A phenylalanine at the very end of the chain marks this site on a phage tail fiber protein from Lysobacter. It follows an exposed strand, with a helix and several loops nearby.

The target sequence is: MSLTTIARNQALDAIGLDSMSLHSAFPGATGANEISGGGYTRQACTFNASSGGVRTVSAVTNFSVGAGTVRWAGLWGGGVFKGYSPNGGSPKEFQVDPATDVISVPSHGYSDGETVVFYGGVIPTGLVEGTIYYARDVTTNTFKVAATLGGLPVDITAVAAPDCVVSRIVESTYGGADTHTINTWSVGLVF

The starting minibinder, 64 residues long, is: QDSIEMRIIFLGFQPANAEDELRVLQFLLDAMRDPDSPADADEIEQLEEYIREFAERRGLPFTQ

The predicted pose of the binder on its target:
């Protein structure tokens, strides 16, 4: 294991993360759209020591929730919003061809109708950060997106910035008082 | 050197703002510059250029 792994561990530790939140829509830079009701409160968390450029929460986290839909989770440190992840998500680099609106993500594993979001960096023109899109025209390594299930492909008119990612997003909907569980959460830096 | 050759992605969460991302990248650079680091001069130079271009793209000052 190289010293760059040690450097990544040190950089992750500098963020300072001590609680989790749930959100019904894109949290943005401030932790907007945090859910409420049903006994919901932010839940304290601790992370294990960083190893291999990754750190993982030390325990399962349970949230009381009321009626509504959970789409994002957030992380806080000292009462300051630190960042977010889409519920059930795994970020991937992507490229887009604006002439065809085709998005390339090698071996992405998405199916037609997969709900996805784009976030980070500078979003390609035609897409809106944190908005749910529906995958269509899916192949092993490519897809297009529509704003509605079965809708027309979005017209994407600029390439992605290097920092921008795509991820699936799971919409967890509750009809009333219930429990939302984050079984694990790992954060890390990838080259 | 072309900044798009090196990419850094946060796994598992996206920092709330670009300033926090930059702070993490700067800590990474400082750790790689440590005299005991096995990182070579080319790796350090590539990360420096990546961070400079990241800051420019995101509208942040980078003075190091």
């Amino acid at each position: 294991m190289s010293l760059t792994t040690i450097a990544r561990n040190q950089a992750l530790d500098a963020i300072g993360l001590d609680s989790m939140s749930l959100h019904s829509a894109f949290p943005g830079a401030t932790g907007a759209n945090e859910i409420s009701g049903g006994g919901y409160t932010r839940q304290a968390c601790t992370f294990n020591a960083s190893s291999g450029g990754v750190r993982t929460v030390s325990a399962v986290t349970n949230f009381s929730v009321g009626a509504g839909t959970v789409r994002w989770a957030g992380l806080w440190g000292g009462g300051v919003f630190k960042g977010y992840s889409p519920n059930g998500g795994s970020p991937k680099e992507f490229q887009v061809d604006p002439a065809t609106d085709v998005i390339s993500v090698p071996s992405h594993g998405y199916s037609d109708g997969e709900t996805v979001v784009f976030y980070g960096g500078v979003i390609p023109t035609g897409l809106v950060e944190g908005t749910i899109y529906y995958a269509r025209d899916v192949t092993t390594n490519t897809f297009k997106v529509a704003a509605t299930l079965g809708g027309l492909p979005v017209d994407i008119t600029a390439v992605a910035a290097p920092d921008c990612v795509v991820s699936r997003i799971v919409e967890s909907t509750y009809g009333g008082a219930d429990t939302h569980t984050i079984n694990t959460w790992s954060v890390g830096l990838v080259f | 050197q072309d900044s798009i050759e090196m990419r850094i992605i946060f796994l598992g969460f996206q920092p709330a703002n670009a300033e926090d991302e930059l702070r993490v990248l700067q800590f990474l650079l400082d750790a790689m510059r440590d005299p005991d680091s096995p990182a070579d001069a080319d790796e350090i130079e590539q990360l420096e250029e990546y961070i400079r271009e990241f800051a420019e793209r995101r509208g942040l000052p980078f003075t190091q």

None of these binders has been made or tested, so every structure and outcome is computed. Each candidate adds mutations to the best binder so far, called the reference.

The first candidate is A16L/D20N. Binder Ala16, in a loop, nestles against target Ala29, Phe81 and Lys82 and shares a backbone hydrogen bond with that lysine, while Asp20, in the binder's first helix, has no regular partner. Does the pair bring stronger binding?

No, predicted binding weakens sharply, and no reliable complex emerges. Leucine may be too bulky for alanine's niche, though the two mutations cannot be separated.

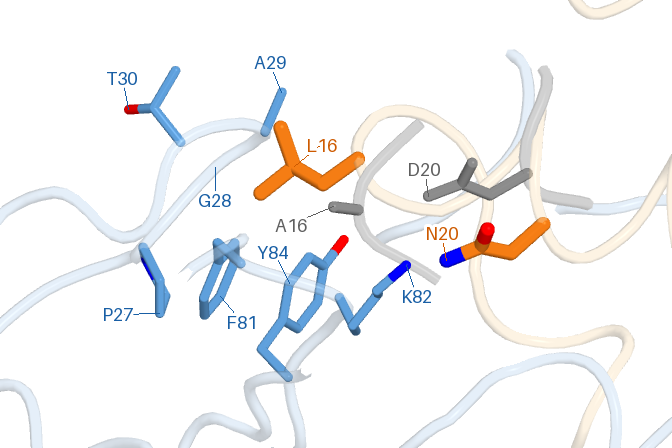
A16L/D20N is overlaid on the reference pose near target Ala29, Phe81 and Lys82, with old side chains gray, new ones orange and target residues blue. The close-ups each come from a single predicted structure, whose polar contacts are dashed; a bond that most other predictions lack is treated as absent in the text.

Binder Leu11, on the strand, lies against target Gly188 and Val190 and hydrogen-bonds to the glycine's backbone. Where would you sort L11K: stronger binder, weaker binder or no change?

Stronger, by prediction, and it becomes the reference. Lysine keeps the same contacts, so they do not explain the gain. Perhaps leucine's greasy, branched tip is poorly suited to a strand edge.

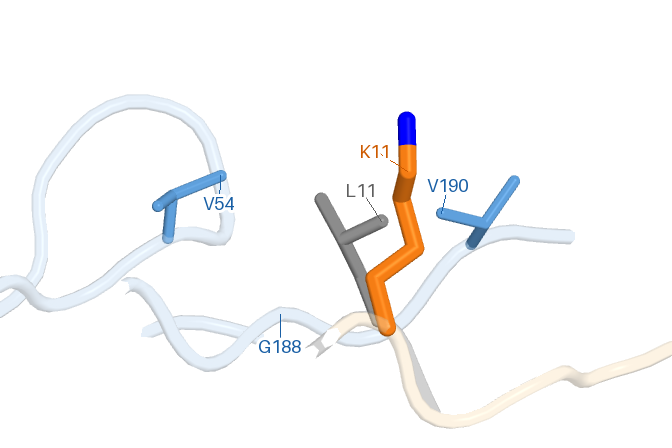
L11K is shown with target Gly188 and Val190.

Glu43, in the binder's second helix, only grazes target Met1 and Leu3. Could you say whether E43Q, which removes its charge, is favorable?

No, it is predicted to be unfavorable. Glutamine brushes Met1 alone, and such faint contacts offer no clear reason.

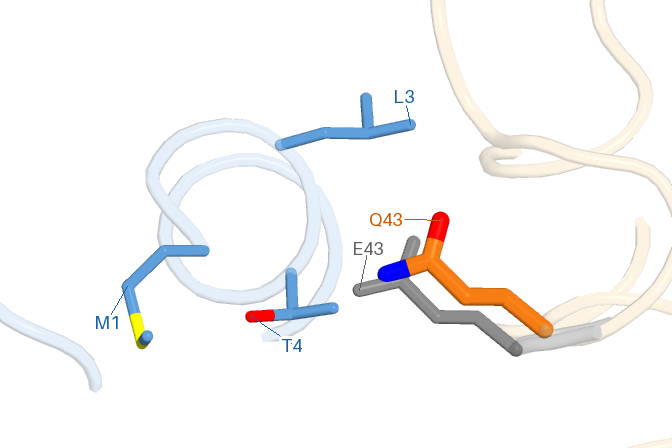
E43Q is shown near target Met1, Leu3 and Thr4.

K11P/F13M changes the binder's Lys11, beside target Gly188 and Val190, and its loop residue Phe13, which rests on target Leu75, Lys82, Gly83 and Val187. In your view, does the binder stick better?

No, modelled binding stays roughly where it was, and the reference stands. Proline retains the backbone bond to Gly188, presumably through its carbonyl, while methionine covers phenylalanine's patch and reaches target Ile15. A positive charge at binder position 11 seems dispensable.

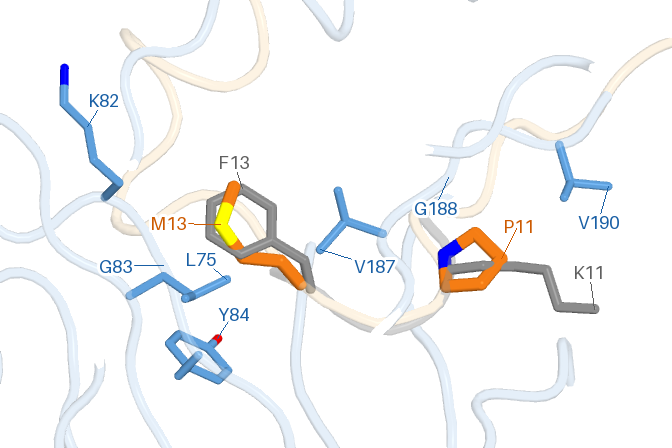
K11P/F13M is shown with target Leu75, Val187, Gly188 and Val190.

F13E puts an acid where the binder's ring meets target Leu75, Lys82, Gly83 and Val187. Your verdict?

Severely detrimental in the prediction, with no dependable bound arrangement. Burying a charge against leucine and valine probably costs more than the nearby lysine can repay.

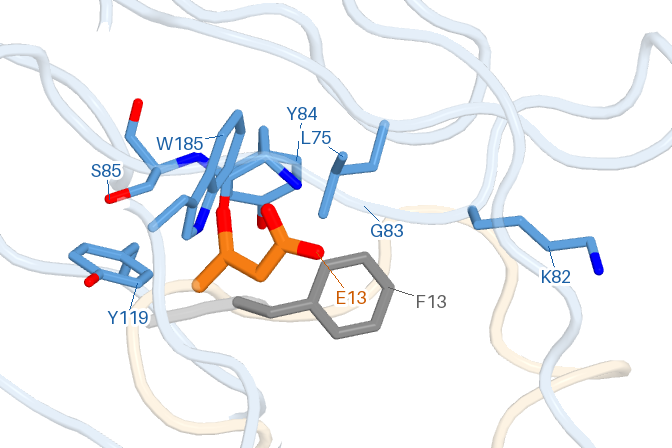
F13E is shown with target Leu75, Lys82 and Gly83.

Binder loop residue Gln14 leans on target Tyr84 and Tyr119 and makes a backbone hydrogen bond with Tyr84. Would Q14P be expected to raise or lower binding?

Lower it, most likely by a wide margin, as the binder can no longer be placed with confidence. Proline lacks an amide hydrogen and restricts the backbone, so it may break that bond or distort the loop.

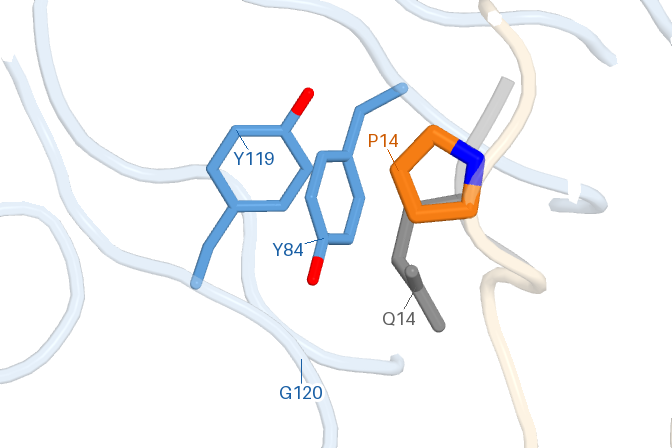
Q14P is shown with target Tyr84, Tyr119 and Gly120.

F13M now comes alone, replacing the binder's ring on target Leu75, Lys82, Gly83 and Val187. Does it bring stronger binding?

No, computed binding about matches the reference, which stays. Methionine touches the same residues, suggesting that this patch needs nonpolar bulk but not necessarily a ring.

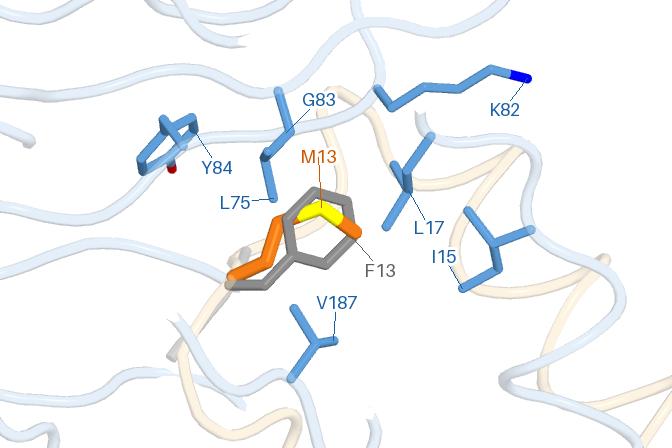
F13M is shown with target Leu75, Lys82, Gly83 and Val187.

On the binder's strand, Ile9 touches target Glu93 and Val165 and pairs its backbone with Val190. Does I9K belong under stronger, weaker or unchanged?

Stronger, as modelled, so it joins L11K in the reference. Lysine keeps the backbone pairing, lies along Val190 and forms a salt bridge with Glu93. Giving that acid an oppositely charged neighbor plausibly explains the gain.

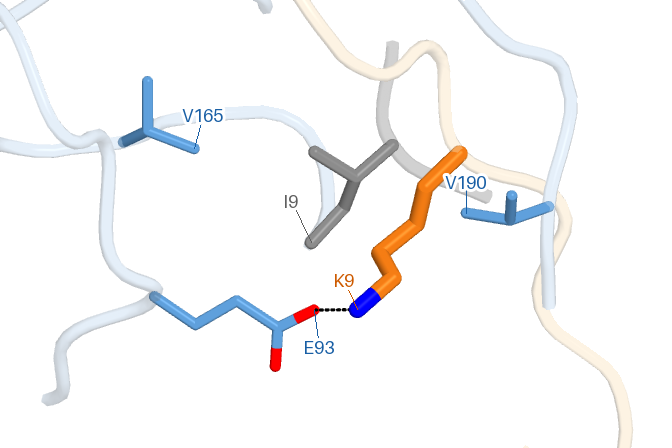
I9K is shown with target Glu93, Val165 and Val190.

Arg58, in the binder's second helix, touches target Gly121 and forms a salt bridge with Asp163. Would you call R58L favorable?

No, it is predicted to be highly unfavorable, leaving no convincing complex. Leucine offers the aspartate neither a charge nor a hydrogen bond, so an anchor is probably lost.

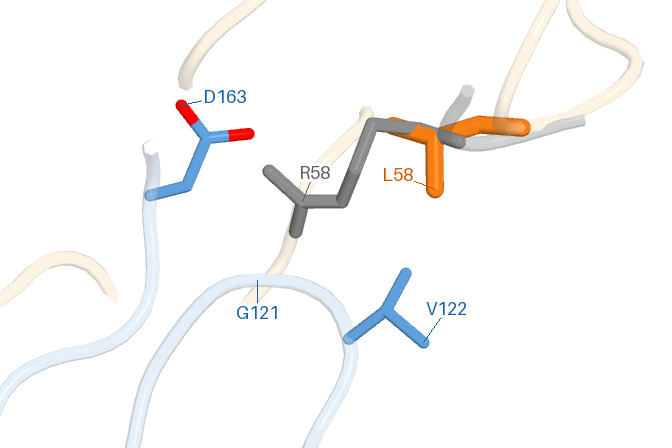
R58L is overlaid on the reference pose near target Gly121 and Asp163.

I8K/R58Y alters that same binder arginine, beside target Gly121 and Asp163, along with binder loop residue Ile8, which rests on target Phe191. Do you think the binder sticks better?

No, predicted binding gets worse. Lys8 meets target Val165 instead of Phe191, Tyr58 hydrogen-bonds to Asp163, and binder Lys9 loses its salt bridge. Tyrosine may partly stand in for arginine where leucine cannot, but either mutation could cause the decline.

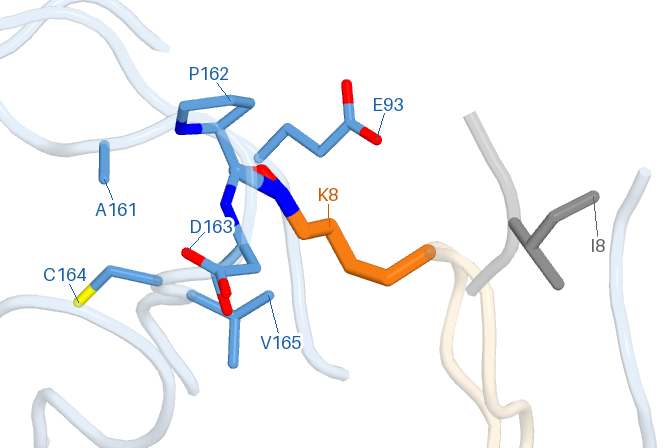
I8K is shown near target Glu93 and Val165, with the old binder overlaid on the new pose.

F13Y/L47V adds a hydroxyl to the binder ring lying on target Leu75, Gly83 and Val187, and shortens Leu47, a residue of the binder's second helix with no lasting target contact. What is the verdict?

Beneficial, by prediction, and both mutations enter the reference. Tyrosine keeps the ring's contacts, and valine meets target Phe191. Binder Ala31 and Glu43 also settle against target Gln10 and Leu3, respectively. The helices may seat more snugly, though neither mutation can take sole credit.

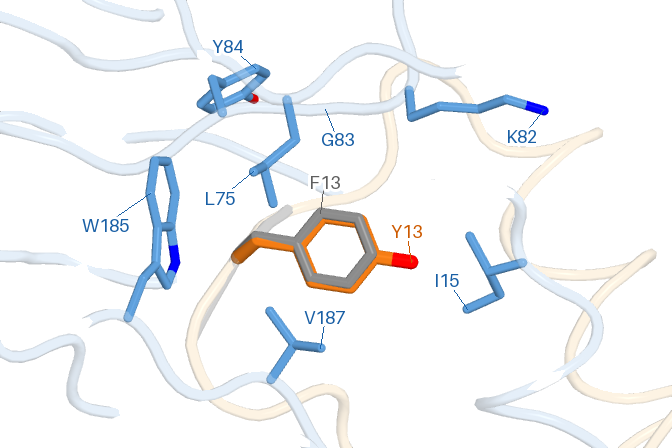
F13Y is shown with target Leu75, Gly83 and Val187.

Binder Arg57, in the second helix, lies against target Pro162 and makes its own salt bridge with Asp163. Should R57L raise or lower binding?

Lower it, according to the prediction. Leucine finds no stable partner, and binder Arg58 slips off target Gly121. The aspartate's loop appears best served by both arginines.

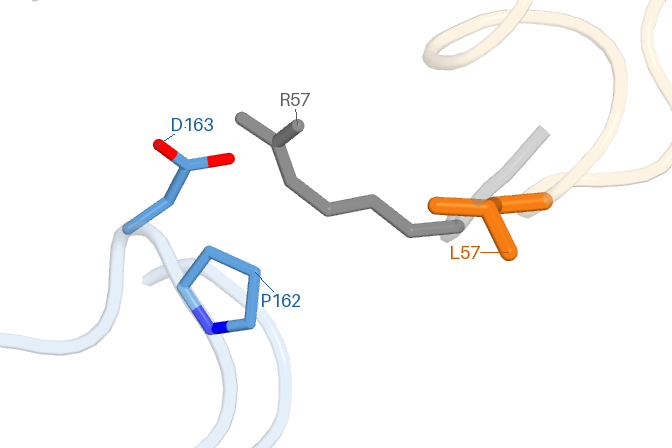
R57L is shown with target Pro162 and Asp163.

Q14M/F27A changes binder Gln14, now against target Tyr84, Tyr119 and Gly120, and Phe27, which reaches from the binder's first helix to target Ala11 and Ala14. Does stronger binding result?

No, computed binding weakens greatly. Methionine preserves glutamine's contacts, but alanine reaches only Ala11, and binder Arg23 ends up near the like charge of target Lys82. Lost packing between helices is the likelier cause, although this pair alone cannot establish it.

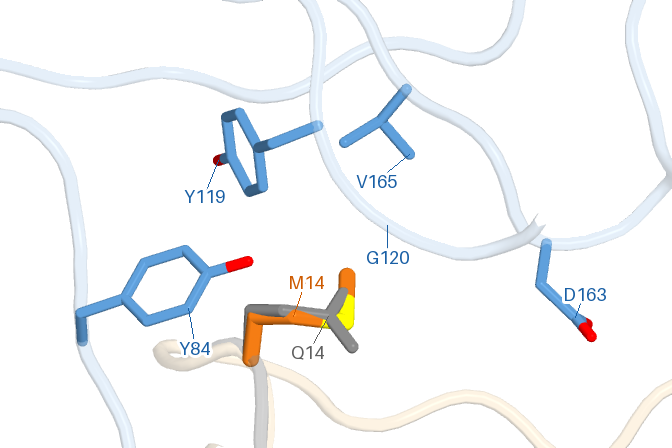
Q14M is shown with target Tyr84, Tyr119 and Gly120.

Gln46, in the binder's second helix, makes no consistent contact with the target. Which bin suits Q46T: stronger, weaker or no change?

Essentially no change is predicted, and the reference is kept. Threonine also stays clear of the target, which probably explains why.

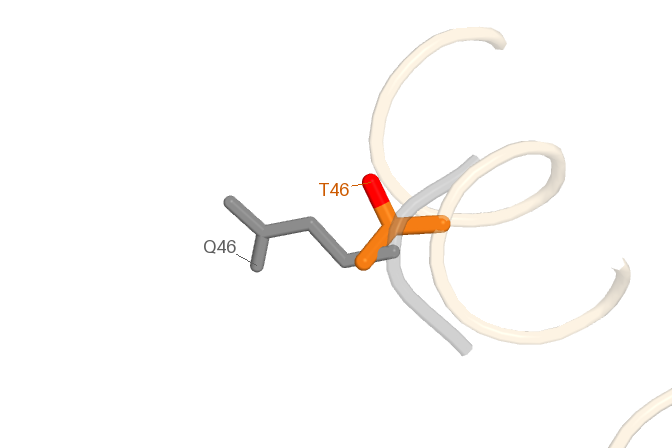
Q46T is shown with no target residue near enough to draw.

Q14M by itself replaces the binder glutamine beside target Tyr84, Tyr119 and Gly120. Could you say whether it is favorable?

It is neutral in the prediction and is not carried forward. Methionine keeps those contacts and the backbone bond to Tyr84, suggesting that the backbone matters more here than the side-chain amide. This also points to F27A as the source of the pair's large loss.

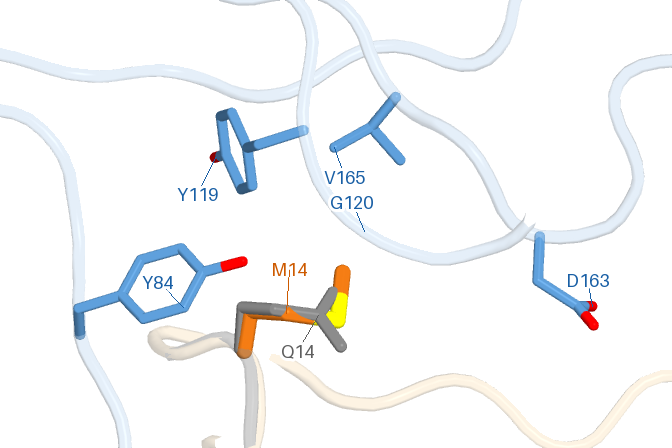
Q14M is shown beside target Tyr84, Tyr119 and Gly120.

The best design overall carries I9K/L11K/F13Y/L47V and is predicted to bind far better than the start. Its sequence is: QDSIEMRIKFKGYQPANAEDELRVLQFLLDAMRDPDSPADADEIEQVEEYIREFAERRGLPFTQ

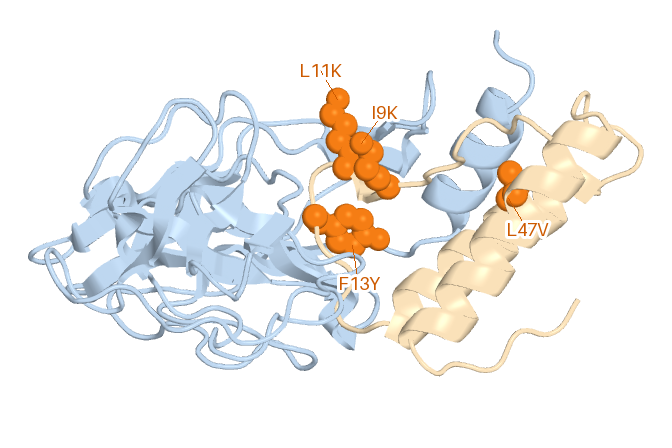
The whole final complex has the target in pale blue and the binder in pale orange, with side chains that differ from the start as orange spheres.

Against this target, the predictions favor a binder strand whose positions 9 and 11 pair with the backbone of target Val190 and Gly188. Lysine suits both, although the salt bridge to target Glu93 does not persist in the final model. In the binder's following loop, they favor a large, uncharged side chain at 13, a residue that preserves the backbone bond at 14, and probably a small one at 16.

On the binder's helices, they favor a bulky hydrophobe at 27 over the target's alanines and arginines at 57 and 58 facing target Asp163. Nonpolar residues at binder positions 8 and 47 appear to suit the target's terminal Phe191, though that evidence comes from paired mutations. The changes to avoid in the binder are an acid at 13, proline at 14, alanine at 27, leucine in place of either arginine and, for unclear reasons, glutamine at 43.